Substitutions in a nanobody against a MoaD/ThiS family protein

The target is a MoaD/ThiS family protein from Candidatus Yanofskybacteria.

Target sequence: METEKPKDRNPSTKELEHTVTIGGKPEKVSLEPGARLSDLLKKFLKTHPGLNLAGHSILLNSRLINHHEGELKENPILVQPSTVTIAPRLSGG

Starting nanobody, numbered sequentially along the chain: DVQLQESGGGLVQAGGSLRLSCAASGSVDDFLLMGWWRQAPGKEREFVARIDVGGATTLADSVKGRFTISIDSAENTLALQMNRLKPEDTAVYYCFAFDSGTYWGQGTQVTVSS

The two are predicted to dock like this:
């Protein structure tokens, strides 16, 4: 049964299930409440060696998150199940 | 909370090599990104190289083919191998790490004489 029960709520013990999509292929990533976008990306990248974020755009719930010279321009806490899209960057240089 | 300390800077002749190291108080394998920026006198700080937790590297065009960035997990350090140095590489080199925020070292001077 997928309904919430008291055992899942105390305190901040229930993981949030996020989705990372690259090339149209969704993958689930579970993190503790209070985790940040950077934590999600770390977990995802550990299972995707060779993926270079520098060549990709990152969208959080369809909003562009710039990463600039090695850091995310913003790094929000993921307070709800979120969708992250990693898409090839269309850099014209 | 996180402390970064660079070492290995110095004076070297053009065409020479130098290896920078960055020691971190936290595990180097736990940051989303680590890397190097540099600042020459009178110039804006400039990106040099980064390595992400998945091992992918990115280097600035001005240093590609000459510099190599790596993580030594056993020694808990980030390294920058700098080969075929040019006077234009003269700068203070800063280690950085990113996780929940950005952390910077104090910098180490690299001077390349002609």
């Amino acid at each position: 049964m997928e309904t919430e029960k008291p055992k899942d709520r105390n305190p901040s013990t229930k993981e949030l299930e996020h989705t990372v999509t690259i090339g149209g292929k969704p993958e689930k990533v579970s993190l503790e409440p209070g985790a940040r976008l950077s934590d999600l990306l770390k977990k995802f990248l550990k299972t995707h060696p060779g993926l270079n974020l520098a060549g990709h755009s990152i969208l959080l719930n369809s909003r562009l998150i710039n990463h600039h010279e090695g850091e995310l321009k913003e790094n929000p806490i993921l307070v709800q199940p979120s969708t992250v899209t990693i898409a090839p960057r269309l850099s014209g240089g | 909370d996180v402390q970064l300390q660079e070492s290995g800077g110095g004076l070297v002749q053009a065409g020479g090599s130098l290896r920078l190291s960055c020691a971190a108080s936290g595990s180097v394998d736990d940051f989303l990104l680590m890397g190097w920026w540099r600042q020459a006198p009178g110039k804006e700080r400039e990106f040099v190289a980064r390595i992400d937790v998945g091992g992918a590297t990115t280097l600035a065009d001005s240093v590609k083919g000459r510099f190599t960035i790596s993580i030594d997990s056993a020694e808990n350090t980030l390294a920058l191998q700098m080969n075929r140095l040019k006077p234009e590489d003269t700068a203070v080199y800063y280690c950085f790490a990113f996780d929940s925020g950005t952390y910077w070292g104090q910098g180490t001077q690299v001077t390349v004489s002609s």

All structures and binding effects here are computed predictions, untested by experiment.

1. Once binder Asp30 is changed to Lys and Gly54 to Ala, the predicted interaction is severely undermined. In CDR1, Asp30 hydrogen-bonds through its backbone to target Lys42, while Gly54 in CDR2 grazes target Leu45, Pro49 and Gly50. The variant cannot be placed reliably. Lysine may be repelled by the target's lysine-bearing helix, or alanine may crowd a tight turn.

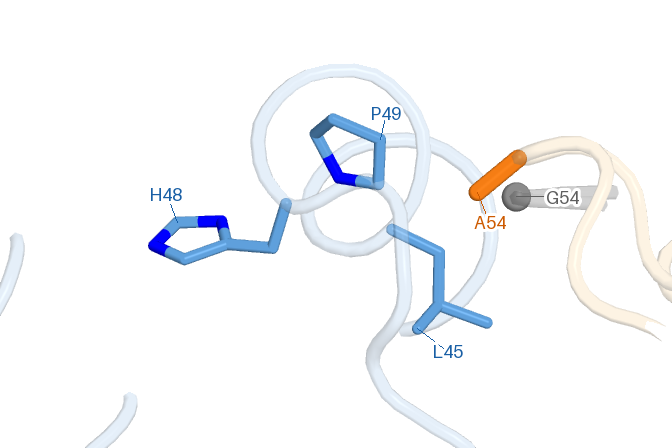
Gly54 to Ala near target Leu45, His48 and Pro49, with the old side chain gray, the new one orange and target residues blue. Dashes in these pictures mark polar contacts in a single prediction; the text goes by what most predictions agree on, which may be fewer bonds.

2. The starting design, still the current lead, receives another substitution: Leu33 to Pro. The predicted outcome is a steep decline in binding. This CDR1 leucine rests against target Gly70, and with proline no dependable complex emerges. Proline has less reach and restricts the backbone, which may distort the loop.

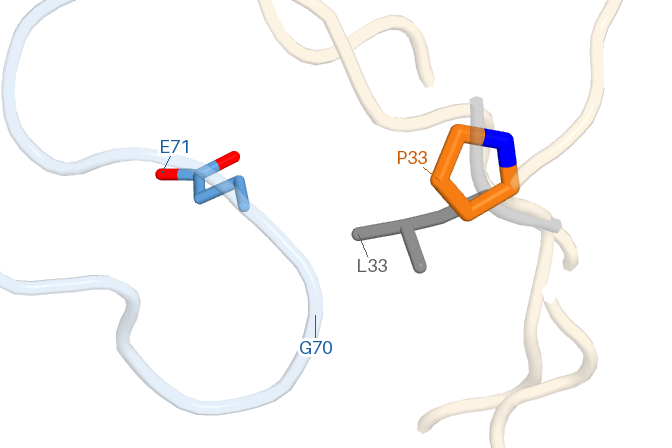
Leu33 to Pro, overlaid on the earlier pose, near target Gly70 and Glu71.

3. Put simply, Arg50 to Val is predicted to make the binder stick much less tightly. Arg50 in CDR2 only brushes target Ala54, and the variant's placement is uncertain. So light a contact does not explain the loss, though valine gives up both length and positive charge.

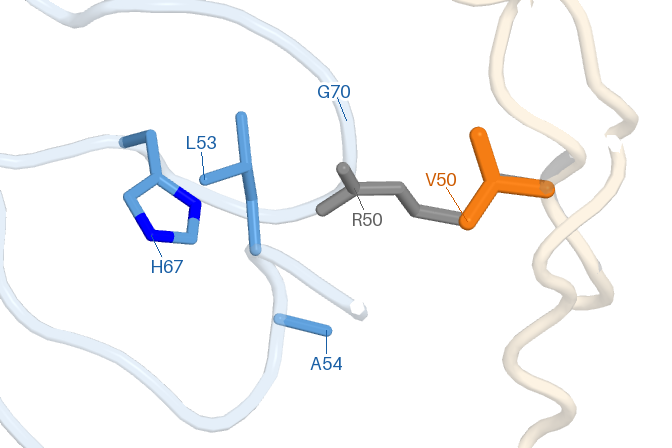
Arg50 to Val, overlaid on the earlier pose, near target Leu53, Ala54, His67 and Gly70.

4. Thr102 to Ser appears to improve binding in the model. In CDR3, threonine both hydrogen-bonds to target Glu71 and presses against it. Serine keeps the bond, and binder Phe96 now lies against Glu71, although binder Asp99 loses a backbone hydrogen bond to target Asn75. Removing the methyl group may let its neighbors settle more closely. This variant becomes the current lead.

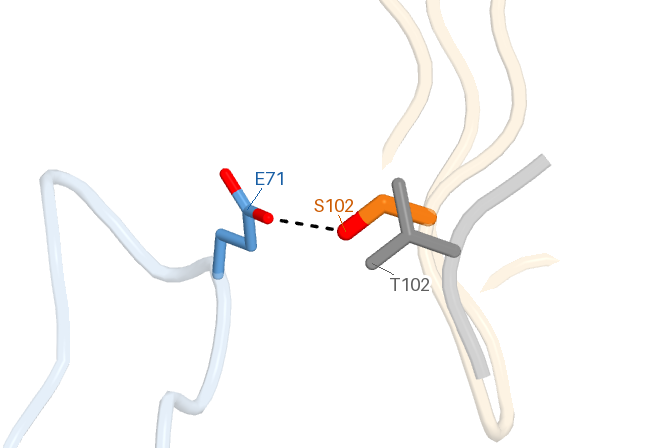
Thr102 to Ser beside target Glu71.

5. Once Leu32 to Ala and Ser102 to Gly are made, the modeled interaction is greatly weakened. Leu32 in CDR1 sits against Leu41 and Lys42 of the target helix, and Ser102 bonds to target Glu71. The variant has no trustworthy binding position. Losing either the hydrophobic bulk or the hydroxyl could be responsible.

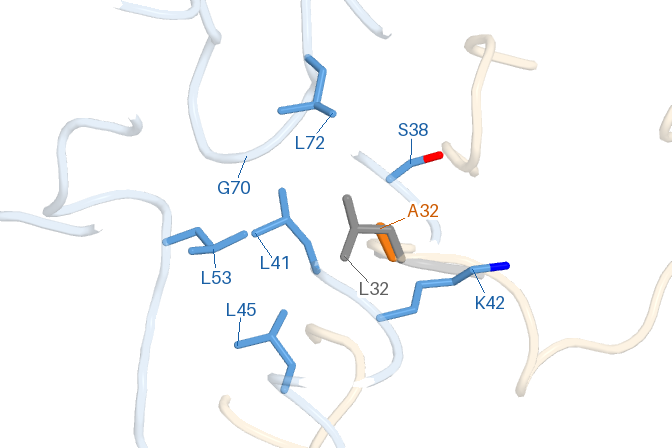
Leu32 to Ala, overlaid on the earlier pose, among target Ser38, Leu41, Lys42, Leu45, Leu53, Gly70 and Leu72.

6. A change is made in CDR2: Ala56 to Phe. The expected outcome is a large drop in binding. Alanine fits against Asn52 in a target loop, whereas the phenylalanine variant finds no convincing fit. A ring is probably too bulky for this close, polar contact.

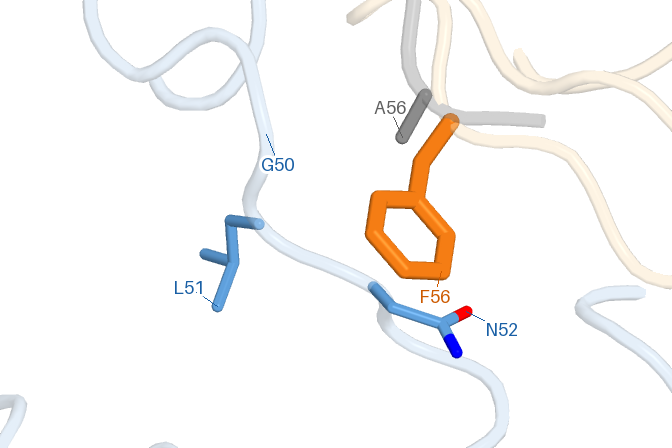
Ala56 to Phe near target Gly50, Leu51 and Asn52.

7. Put simply, Thr58 to Leu makes the modeled binder hold on far less tightly. This CDR2 threonine hydrogen-bonds to target Asn52, and with leucine the arrangement of the complex becomes doubtful. The bond cannot form, but the greater problem may be fitting a larger, greasy side chain against a polar surface.

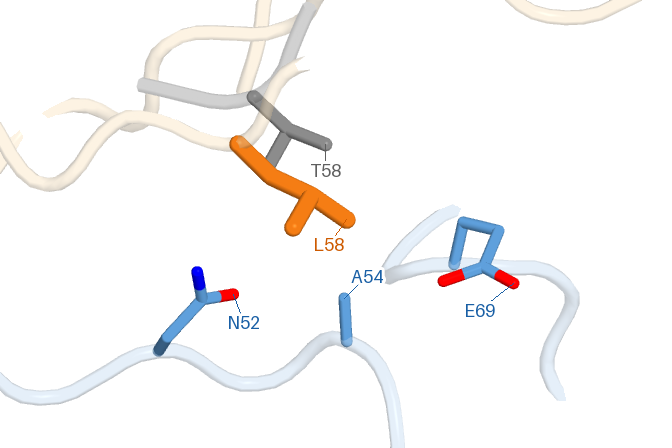
Thr58 to Leu near target Asn52, Ala54 and Glu69.

8. Asp52 to Pro with Thr57 to Asp appears to impair predicted binding severely. In CDR2, the binder's Asp52 leans on target Leu45, and Thr57 skims the target's Asn52. The variant is not placed with any certainty. Proline may bend the loop, or the relocated negative charge may be unwelcome.

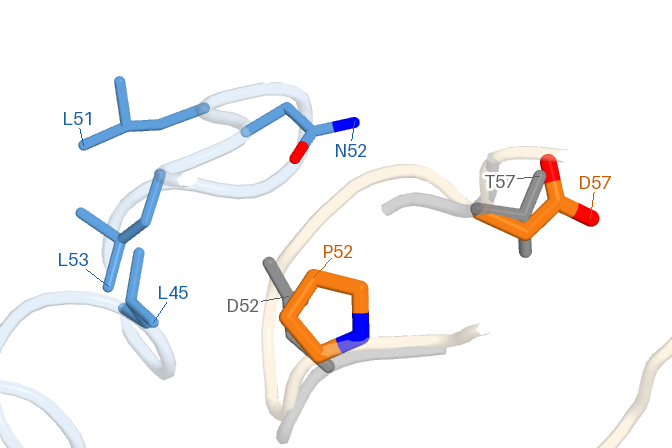
Asp52 to Pro and Thr57 to Asp, overlaid on the earlier pose, near target Leu45, Leu51, Asn52 and Leu53.

9. Once Ser102 to Met is made, the computed interaction is badly undermined. Serine's hydrogen bond to target Glu71 depends on a hydroxyl that methionine lacks, and no reliable complex forms. Since serine also outperforms threonine, this site seems to prefer a very small hydrogen-bond donor.

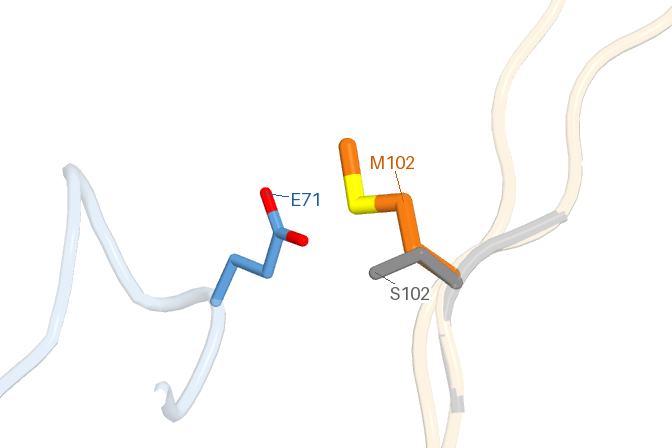
Ser102 to Met, overlaid on the earlier pose, beside target Glu71.

10. Two changes are made in CDR3: Phe98 to Leu and Ser100 to Met. The predicted outcome is a sharp decline in binding. Phe98 lies against target Glu71 and Leu72, while Ser100 lightly touches target Arg36, Ser38 and Asn75. The variant's position is unresolved, perhaps because leucine covers less surface or methionine crowds a polar edge.

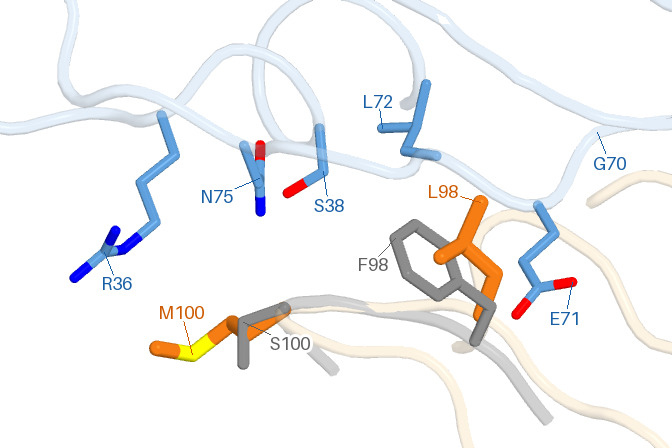
Phe98 to Leu and Ser100 to Met near target Arg36, Ser38, Gly70, Glu71, Leu72 and Asn75.

11. Put simply, Ser100 to Ala is expected to make the binder stick less tightly. Alanine still grazes target Ser38 and Asn75, but no longer Arg36. Binder Arg50 trades a salt bridge with target Glu69, present in the current lead, for a hydrogen bond to target Asn52. Binder Leu32 and Phe47 gain contacts with target Ser38 and Glu69, respectively. These mixed shifts offer no clear explanation, though serine's hydroxyl may suit its polar surroundings.

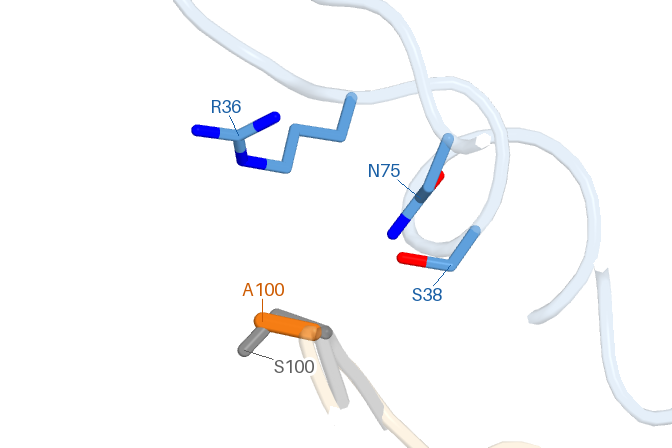
Ser100 to Ala near target Arg36, Ser38 and Asn75.

12. Asp29 to Gln with Leu32 to Tyr appears to impair modeled binding heavily. In CDR1, Asp29 just reaches target Lys46, and Leu32 nestles against target Leu41 and Lys42. No credible arrangement emerges for the variant. Tyrosine may overfill the space, or glutamine may forfeit a useful attraction to lysine.

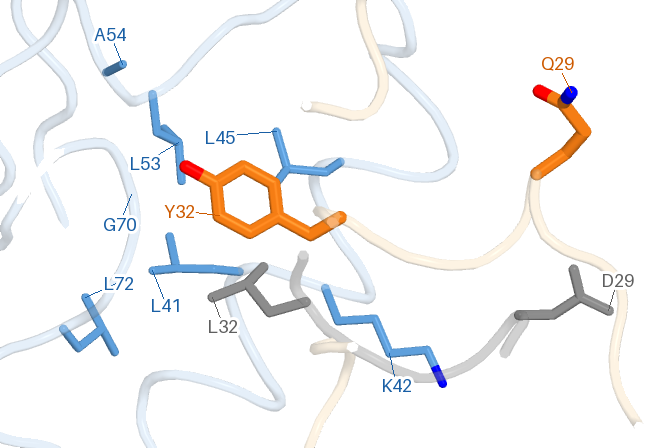
Leu32 to Tyr and Asp29 to Gln, with target Leu41, Lys42, Leu45, Leu53, Ala54, Gly70 and Leu72.

13. Once Asp30 to Leu is made, the predicted interaction is much weaker. In the current lead, Asp30 forms a salt bridge with target Lys46 as well as its backbone hydrogen bond to target Lys42. Leucine keeps only the backbone bond. Negative charge therefore seems important here, consistent with the earlier lysine-containing variant.

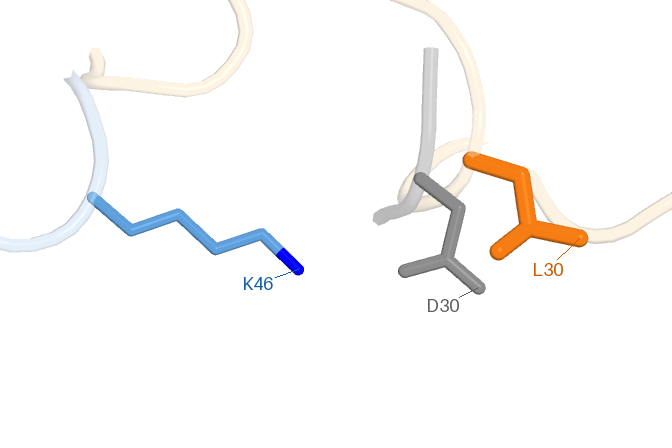
Asp30 to Leu beside target Lys46.

14. Two changes are made to the binder: Leu33 to Phe and Thr58 to Ser. The predicted outcome is a large improvement in binding. Where leucine meets only target Gly70, phenylalanine spans Leu53, Gly70, Glu71 and Leu72. Ser58 gives up the hydrogen bond to target Asn52 and merely brushes Ala54, but binder Thr57 now bonds to Asn52 through its backbone. Binder Leu32 gains contact with target Ser38, Phe96 shifts from target Glu71 to Gly70, and Arg50 loses its salt bridge with target Glu69. The ring plausibly fills a partly hydrophobic hollow, although neither substitution is tested alone. Both are carried into the new current lead.

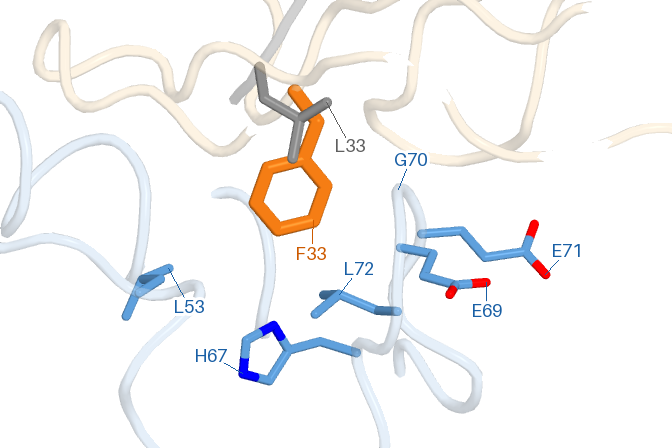
Leu33 to Phe among target Leu53, His67, Glu69, Gly70, Glu71 and Leu72.

15. Put simply, Val53 to Tyr with Ser100 to Thr is predicted to loosen the binder's grip greatly. Val53 in CDR2 fits against Lys42, Leu45 and Lys46 of the target helix, while Ser100 skims target Arg36, Ser38 and Asn75. The variant cannot be positioned convincingly. Either enlargement could crowd its site.

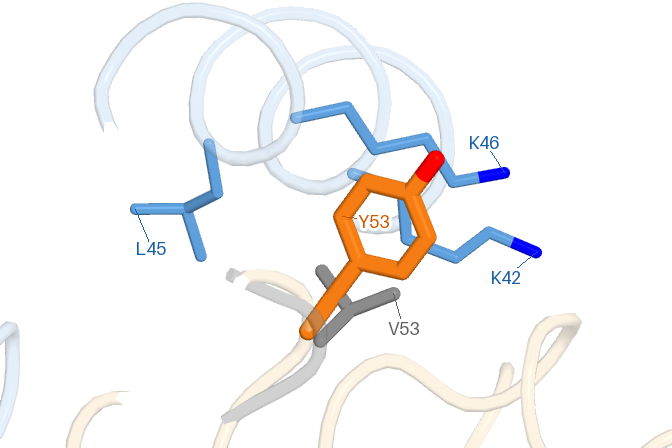
Val53 to Tyr, overlaid on the earlier pose, near target Lys42, Leu45 and Lys46.

16. Asp99 to Arg appears to impair computed binding drastically. In the current lead, this CDR3 aspartate forms a salt bridge with target Lys42 and backbone hydrogen bonds to target Ser38 and Asn75, despite sitting near the like-charged Asp39. With arginine, no dependable complex is found. Repulsion from Lys42 probably outweighs any attraction to Asp39.

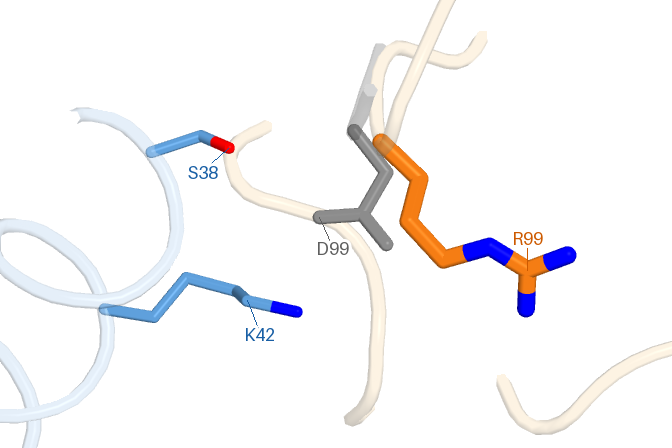
Asp99 to Arg, overlaid on the earlier pose, near target Ser38 and Lys42.

The best design is variant 14, which carries Leu33 to Phe, Thr58 to Ser and Thr102 to Ser. It is predicted to bind far better than the start, with moderate confidence in the modeled interface.

Final sequence: DVQLQESGGGLVQAGGSLRLSCAASGSVDDFLFMGWWRQAPGKEREFVARIDVGGATSLADSVKGRFTISIDSAENTLALQMNRLKPEDTAVYYCFAFDSGSYWGQGTQVTVSS

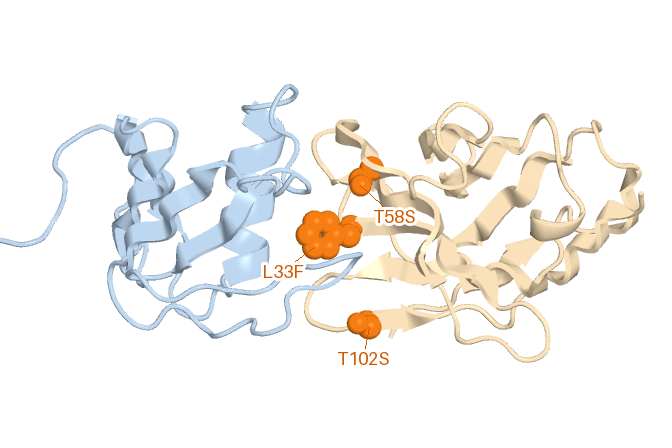
The final complex, with the target pale blue, the binder pale orange and side chains that differ from the start as orange spheres.

For this target, the predictions favor acidic binder residues at 30 and 99, paired with the helix's Lys46 and Lys42, and medium-sized hydrophobic ones, Leu32 and Val53, along that helix. The best design lays Phe33, Phe96 and Phe98 over the target loop from Gly70 to Leu72, with framework Trp37 and Phe47 against target Glu69. Its Arg50 is worth keeping and bonds to the backbone of target His67.

Around the edges, the predictions favor small side chains: Ser102 to bond with target Glu71, Ser100 beside the polar patch, and Ala56 and Ser58 near the target's Asn52 loop. They argue against bulk at 56, 58 and 102, proline at 33, and removing or reversing the charges that face the target's lysines. Preferences at 32, 53 and 98 are less certain, because those positions change only alongside others.